Substitutions in a minibinder against a Herpotrichiellaceae sulfurtransferase

Target sulfurtransferase, possibly a single domain: MPLRQPKRHFTTSWSAQKDESSSFSSSAQQSRLYTFDDVQSLSSAPSPNRILIDVREPSELQATGKIPNSKNLPITSAADGFFLPADEFEERFGFEKPGKEDEVIFYCKAGVRSRAAARLASQAGFGGTVGEFPGSWVEWSDKGGEVERVK

Starting binder, 69 residues: RYYALIWRDGGGWYPLIVPASGADPQDVEVFRELARLLRSRGPPVFVVEDASDEELEELLRRVERFLRQ

The two are predicted to dock like this:
Amino acid sequence: MPLRQPKRHFTTSWSAQKDESSSFSSSAQQSRLYTFDDVQSLSSAPSPNRILIDVREPSELQATGKIPNSKNLPITSAADGFFLPADEFEERFGFEKPGKEDEVIFYCKAGVRSRAAARLASQAGFGGTVGEFPGSWVEWSDKGGEVERVK
Amino acid sequence: RYYALIWRDGGGWYPLIVPASGADPQDVEVFRELARLLRSRGPPVFVVEDASDEELEELLRRVERFLRQ
């Protein structure tokens, strides 16, 4: 009997599956990946040293809302924020800069910007432990996650 | 067509590659801002914007050659 290979319905004309640089070591796997359920638990029972960070631009949060208790660090307009001293960071972004004892969990709209944020945070020493919610706002919204309105 | 940003960090490097078709404008803009920031900090950075399949493959060959030096 011939074995039927599953058809990949998410495959585009070019994708990460065709990445010939797949010999890269597992440095991309240093981030902890959070599920919807993980984030729902974090959002509903916040911890002072586990910080959920929305890296979308503020106008996006105004349009959709955000995950409850998340902070905003807009990566496209303010990526230099990862390198700011703590007092300048807090003045600019309105929350304490995460320290080495903190876990920071990034999300965005669809996972692209939050992956970039996680890589940059690791390089900058921003926070102690770095995580991502790769499903991000799209998954949160699709699964009926609670929405905190902004302004 | 593709946006790709690849940079070196310690013992590894981080590929961020996104198809241009249907891409969110904010996902695209992040490439420009990250490339500028990372270059100013000194690690090797390879970037292409709105690249064809051939241009992306050439970038990947350049990165591969760099890693083997």
């Amino acid at each position: 009997m011939p074995l039927r290979q599953p058809k990949r319905h998410f495959t585009t004309s070019w994708s990460a599956q065709k990445d010939e640089s797949s010999s890269f070591s597992s440095s991309a796997q240093q981030s902890r990946l959070y599920t919807f359920d993980d984030v729902q638990s974090l959002s509903s029972a916040p911890s002072p040293n586990r910080i959920l960070i929305d890296v979308r631009e503020p106008s996006e949060l105004q349009a959709t809302g955000k995950i409850p208790n998340s902070k905003n660090l807009p990566i496209t307009s303010a990526a230099d924020g990862f390198f700011l001293p703590a007092d300048e960071f807090e003045e600019r972004f309105g929350f304490e800069k995460p320290g080495k004892e903190d876990e920071v969990i990034f999300y965005c709209k669809a996972g692209v910007r939050s992956r970039a944020a996680a890589r940059l945070a690791s390089q900058a020493g921003f926070g102690g432990t770095v995580g991502e919610f790769p499903g991000s706002w799209v998954e949160w919204s699709d699964k009926g996650g609670e929405v905190e309105r902004v302004k | 067509r593709y946006y790709a940003l690849i940079w070196r960090d310690g013992g590894g490097w981080y590929p961020l590659i996104v198809p241009a078709s249907g891409a969110d404008p904010q996902d695209v803009e992040v490439f420009r801002e990250l490339a500028r920031l990372l270059r100013s900090r000194g690690p090797p950075v390879f970037v292409v914007e709105d690249a064809s399949d051939e241009e992306l493959e050439e970038l990947l060959r350049r990165v591969e050659r760099f890693l083997r030096q």

The site combined nonpolar patches with basic side chains. The binder's first helix laid Val30 against target Ile75 and Arg113, and Leu37 against target Ala79, Asp80, Phe83 and Leu120, while its Asp27 formed a salt bridge with Arg113. The binder's strands reached target Trp14, Phe24, Val112, Arg119 and Gln123. All structures and outcomes here were computed, with no measured affinities behind them. Each candidate was compared with the parent sequence, the best design up to that point, and substitutions always name binder residues.

The Glu33Asp variant showed reduced predicted binding. Glu33, in the first helix, had rested against target Thr76. Aspartate keeps the charge but is one methylene shorter, so it may have suited that spot less well, although the candidate could not be placed reliably enough to tell.

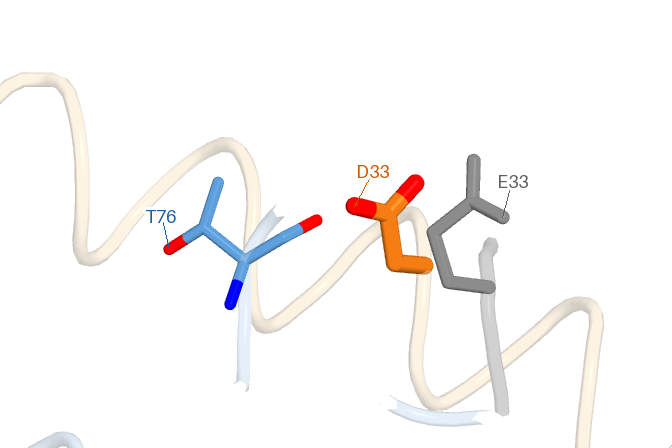
Glu33Asp is shown near target Thr76, with the old side chain gray, the new one orange and target residues blue. Only one of the repeated predictions is pictured each time, with dashes for its possible hydrogen bonds; the discussion ignores those that don't recur across predictions.

Introducing Gly22Arg into a binder loop increased its predicted affinity. Glycine had made no persistent contact, whereas arginine grazed target Val112. The binder shifted, its Pro15 gained a backbone hydrogen bond to target Arg119, and its Asp24 no longer lay close to target Glu60. Relief of that repulsion between like charges may have helped. This candidate became the parent sequence.

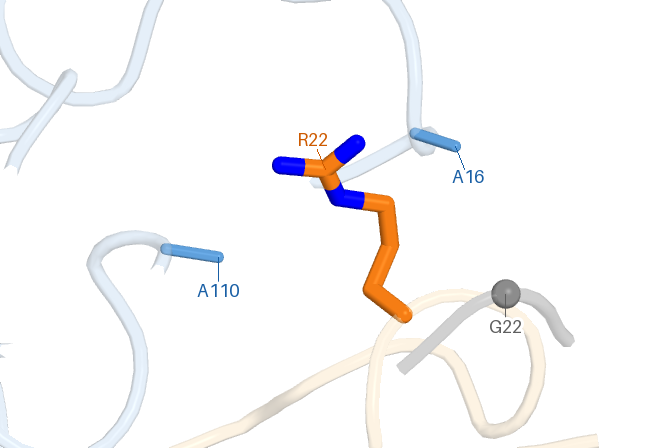
Gly22Arg is shown with target Ala16 and Ala110, the old binder superimposed on the new pose.

Leu34Tyr was strongly unfavorable for modelled binding. Leu34, in the first helix, had lightly touched target Ala79, Ala116 and Leu120. No dependable pose emerged with tyrosine, whose larger ring and polar hydroxyl probably fitted poorly in this nonpolar space.

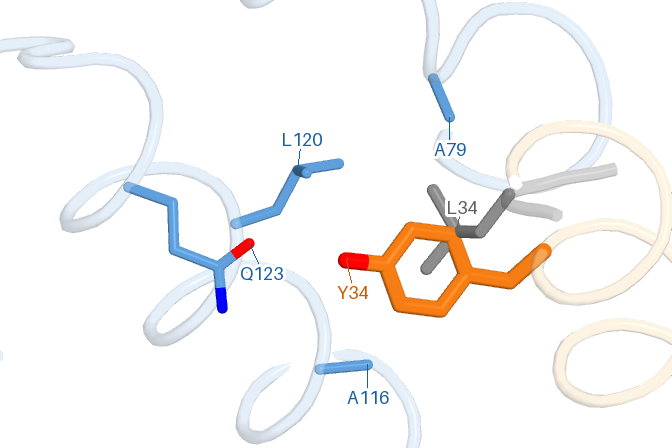
Leu34Tyr is shown with target Ala79, Ala116, Leu120 and Gln123.

Computationally, the binder carrying Gly12Arg bound favorably compared with the parent sequence. Neither residue at this second-strand position held a target contact, so the benefit appeared indirect. In a shifted pose, binder Arg22 hydrogen-bonded to the backbone of target Ala110, binder Gln26 hydrogen-bonded to target Glu60, and binder Val63 met target Trp14. The substitution was retained.

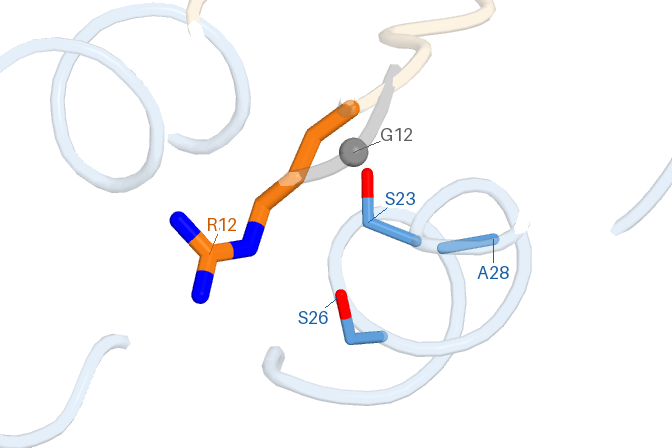
Gly12Arg is shown with target Ser23, Ser26 and Ala28.

The variant combining Glu33Val and Leu67Ala showed improved predicted binding. Glu33 had by now only brushed target Thr76; valine also brushed Ile75 and Ala79, plausible neighbors for a nonpolar side chain. In the second helix, alanine gave up the contact of Leu67 with target Trp14. Neither substitution could be credited alone, and both were carried forward.

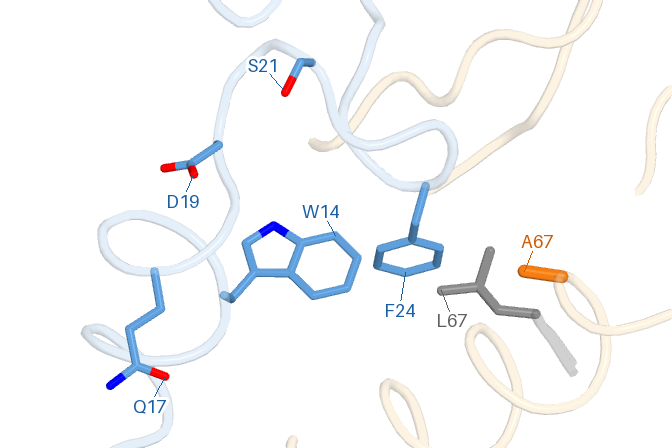
Leu67Ala is shown with target Trp14, Gln17, Asp19, Ser21 and Phe24.

Introducing Pro15Leu into the second strand left predicted affinity essentially unchanged. The side chain traded target Trp14 for Phe10, while the backbone hydrogen bond to target Arg119 survived. One aromatic partner may simply have compensated for the other. Proline stayed.

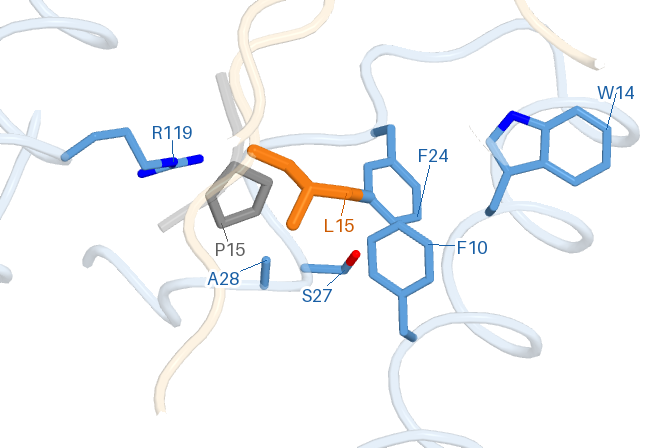
Pro15Leu is shown with target residues including Phe10, Trp14 and Arg119.

Gln26Leu was neutral for computed binding. In the first helix, leucine lost glutamine's hydrogen bond to target Glu60 but lay against both Glu60 and Arg113, suggesting that packing could stand in for that bond. Glutamine was kept.

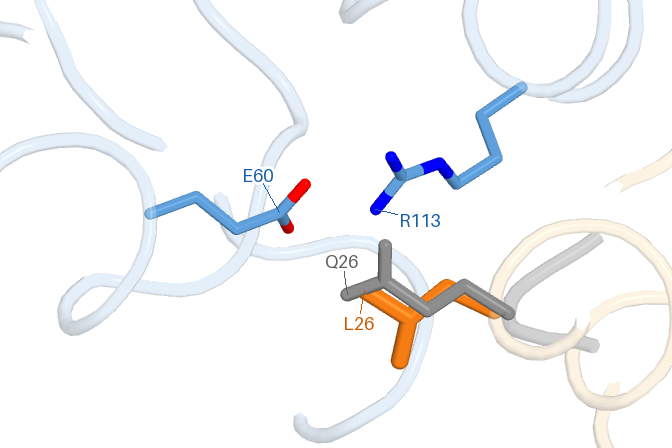
Gln26Leu is shown with target Glu60 and Arg113.

Computationally, the binder carrying Asp27Phe bound far less favorably than the parent sequence. Phenylalanine still touched target Val112 and Arg113 but could not form aspartate's salt bridge to Arg113. The bridge from binder Asp24 to target Lys109 also disappeared. Nonpolar bulk was apparently a poor replacement for charge pairing on this basic patch.

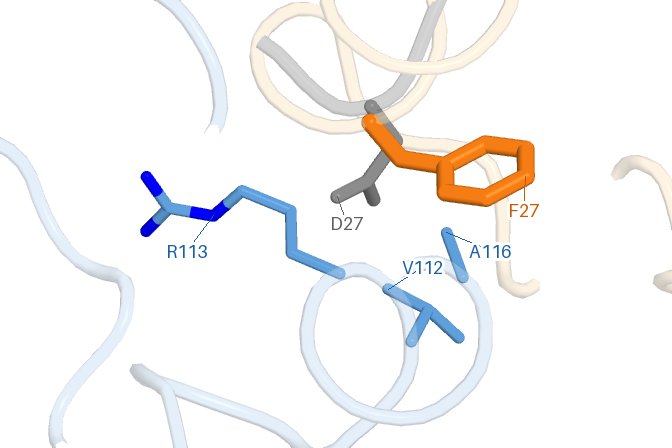
Asp27Phe is shown with target Val112, Arg113 and Ala116.

The variant combining Gln26Lys and Leu34Val showed about the same predicted binding. Lysine contacted target Glu60 and Arg113 without the former hydrogen bond to Glu60, and valine preserved leucine's contact with target Leu120. A smaller aliphatic residue thus seemed acceptable at position 34, though opposing effects could have cancelled. Neither substitution was kept.

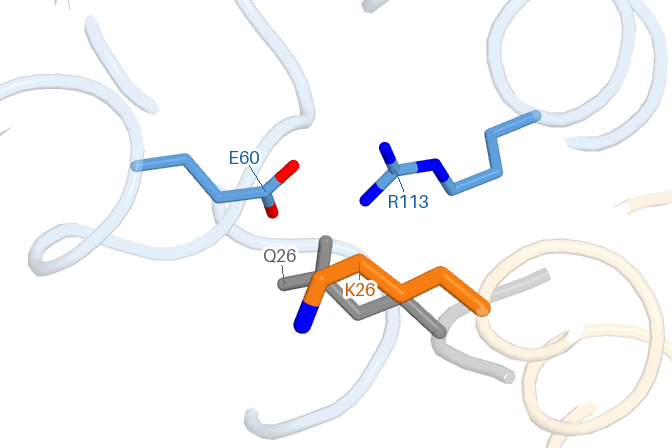
Gln26Lys is shown with target Glu60 and Arg113.

Introducing Phe31Leu into the first helix made little difference to modelled affinity. The pose moved, and leucine lost phenylalanine's glancing contact with target Val112, which had probably contributed little. The parent sequence stood.

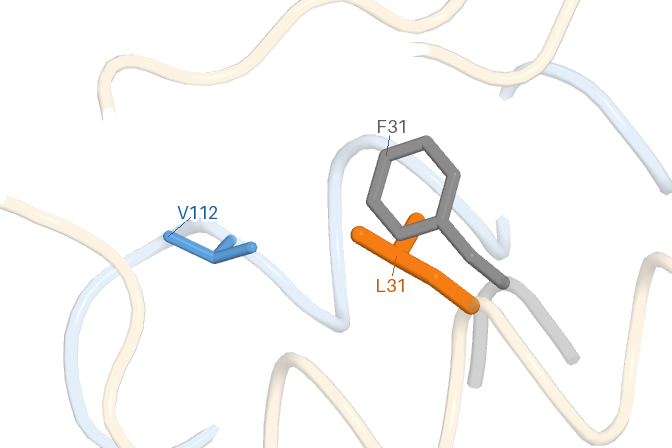
Phe31Leu is shown with target Val112.

Arg61Lys was predicted to be neutral for binding. This second-helix substitution conserved the positive charge, and neither side chain engaged the target consistently. It was not adopted.

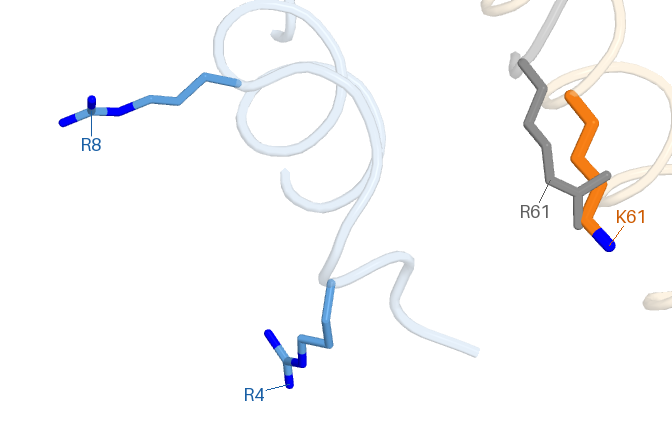
Arg61Lys is shown with target Arg4 and Arg8.

Computationally, the binder carrying Asp9Thr bound unfavorably compared with the parent sequence. Both residues lay against target Gln123 from the first strand, so the contacts did not explain the decline. Losing a negative charge against a partly basic site was one possible cause.

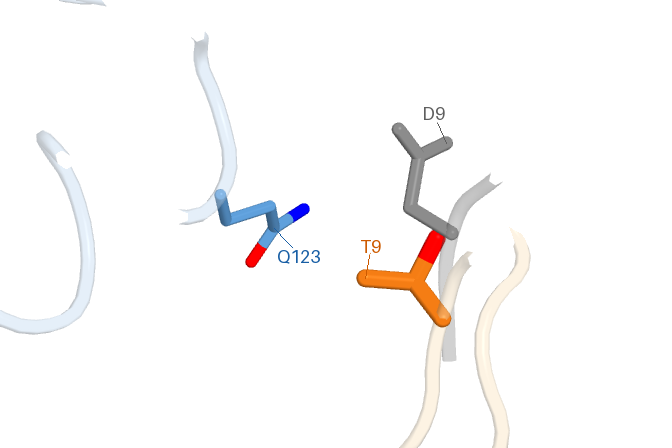
Asp9Thr is shown with target Gln123.

The Glu58Asp variant showed essentially unchanged predicted binding. Shortening this second-helix side chain preserved its charge, and it had no lasting target contact before or after. Glutamate remained.

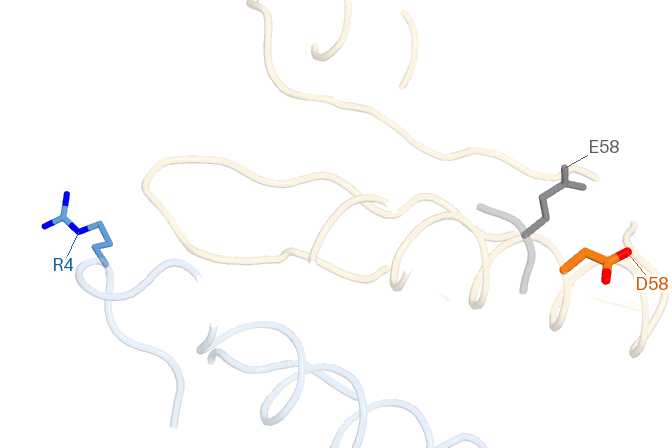
Glu58Asp is shown with target Arg4.

Introducing Val30Trp into the binder greatly decreased its predicted affinity. Valine had nestled against target Ile75, Thr76 and Arg113; tryptophan lost Ile75 and reached Val112 and Ala116. Binder Gln26 parted from target Glu60 and Arg113, and binder Asp27 from target Val112. The large indole probably disturbed the seating of the neighboring helical turn.

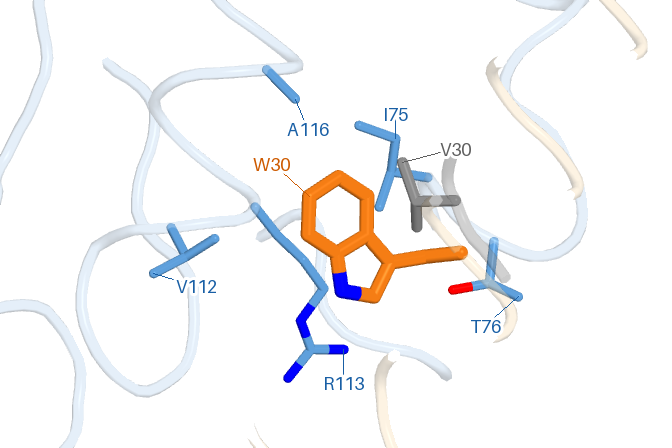
Val30Trp is shown with target Ile75, Thr76, Val112, Arg113 and Ala116.

Leu34Lys together with Arg61Glu was strongly unfavorable for computed binding. Leu34 had contacted target Leu120, Arg61 had lacked a regular partner, and the new complex could not be modelled with confidence. A charge in the nonpolar space around position 34 was the likelier cause, consistent with the tyrosine and valine candidates, but the charge reversal at position 61 was not tested separately.

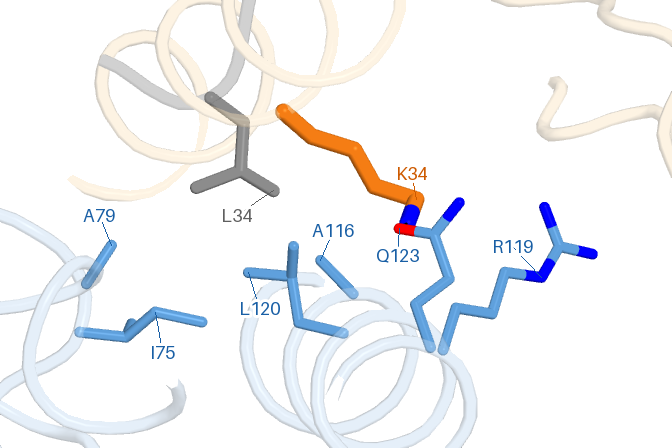
Leu34Lys is shown with target residues including Ile75, Ala79, Ala116 and Leu120.

Computationally, the binder carrying Trp7Gln bound much less favorably than the parent sequence. From the first strand, tryptophan had covered target Arg119 and Gln123 and hydrogen-bonded to the latter. Glutamine instead bonded to Arg119, and as the binder moved, its Tyr14 left target Ser122 and Gln123. New polar contacts, including a salt bridge from binder Asp9 to Arg119, apparently could not replace the broad aromatic surface.

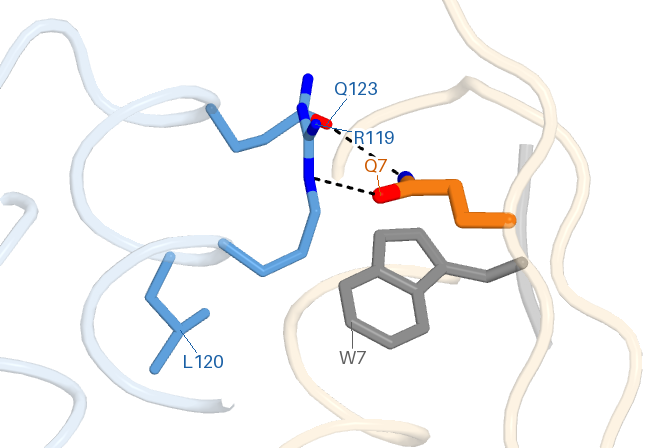
Trp7Gln is shown with target Arg119, Leu120 and Gln123.

The variant combining Glu57Lys and Glu64Ala showed little change in predicted binding. Although the pose shifted, neither second-helix position held a stable target contact in either design, which may explain the tolerance. Both glutamates were kept.

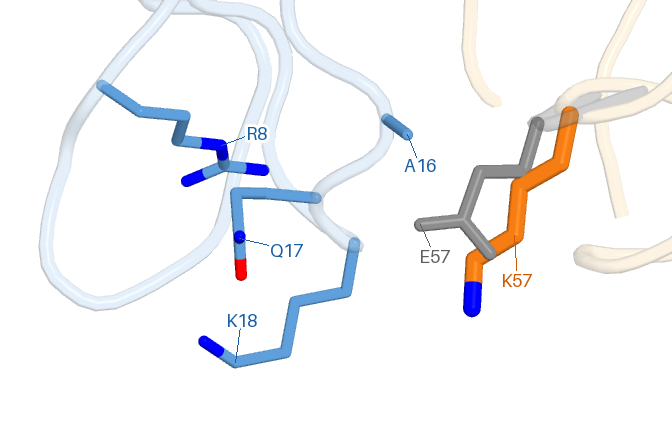
Glu57Lys is shown with target Arg8, Ala16, Gln17 and Lys18.

Introducing Pro43Leu into a binder loop increased its predicted affinity. Proline had made no sustained contact, and leucine only skimmed target Gln123. Elsewhere, binder Asp9 and Glu64 gained hydrogen bonds to target Gln123 and Thr11, respectively, and binder Ile17 met target Gln17, although some first-helix contacts lapsed. Removing proline's backbone constraint may have allowed this adjustment. The substitution was retained.

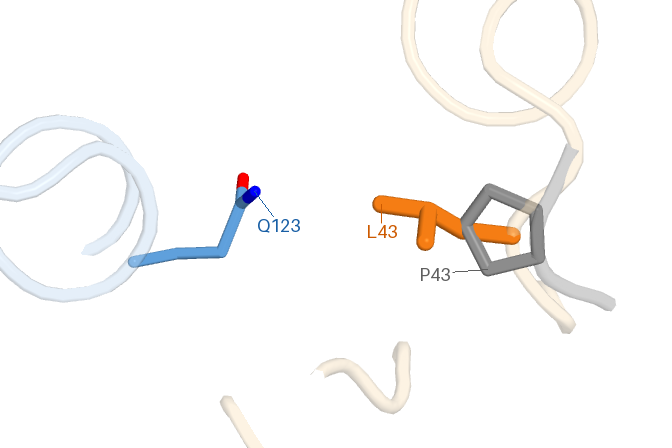
Pro43Leu is shown with target Gln123.

Tyr14Phe was neutral for modelled binding. Either ring on the second strand lay against target Ser122 and Gln123, suggesting that the hydroxyl was dispensable. Tyrosine stayed.

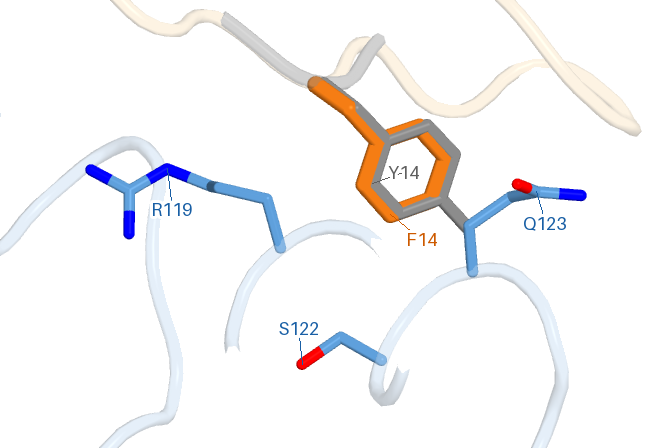
Tyr14Phe is shown with target Arg119, Ser122 and Gln123.

The best design overall carried Gly12Arg, Gly22Arg, Glu33Val, Pro43Leu and Leu67Ala. It ranked far above the starting binder in predicted binding, and its interface was modelled with confidence.

Final binder: RYYALIWRDGGRWYPLIVPASRADPQDVEVFRVLARLLRSRGLPVFVVEDASDEELEELLRRVERFARQ

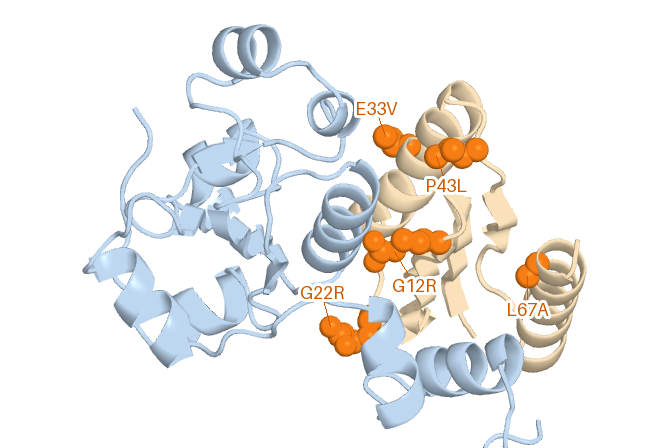
The whole final complex is shown with the target pale blue, the binder pale orange and the side chains that differ from the start as orange spheres.

Against this target, the predictions favored a binder with a large aromatic residue at position 7 beside target Arg119 and Gln123, aspartate at 9, and an acidic residue at 27 to pair with target Arg113. Along the first helix they favored modest aliphatic side chains at 30 and 34, and valine at 33 when accompanied by alanine at 67. Binder Leu37 and Arg41 met target Phe83 in both the starting and final designs but were never varied. Arginines at 12 and 22 and leucine at 43 were also preferred, perhaps largely through effects on other contacts.

Binder positions 14, 15, 26, 31 and 58 tolerated the substitutions tried. The changes to avoid, according to the predictions, were bulky rings at 27, 30 or 34, a smaller polar residue at 7, threonine at 9, aspartate at 33 and, probably, a charge at 34.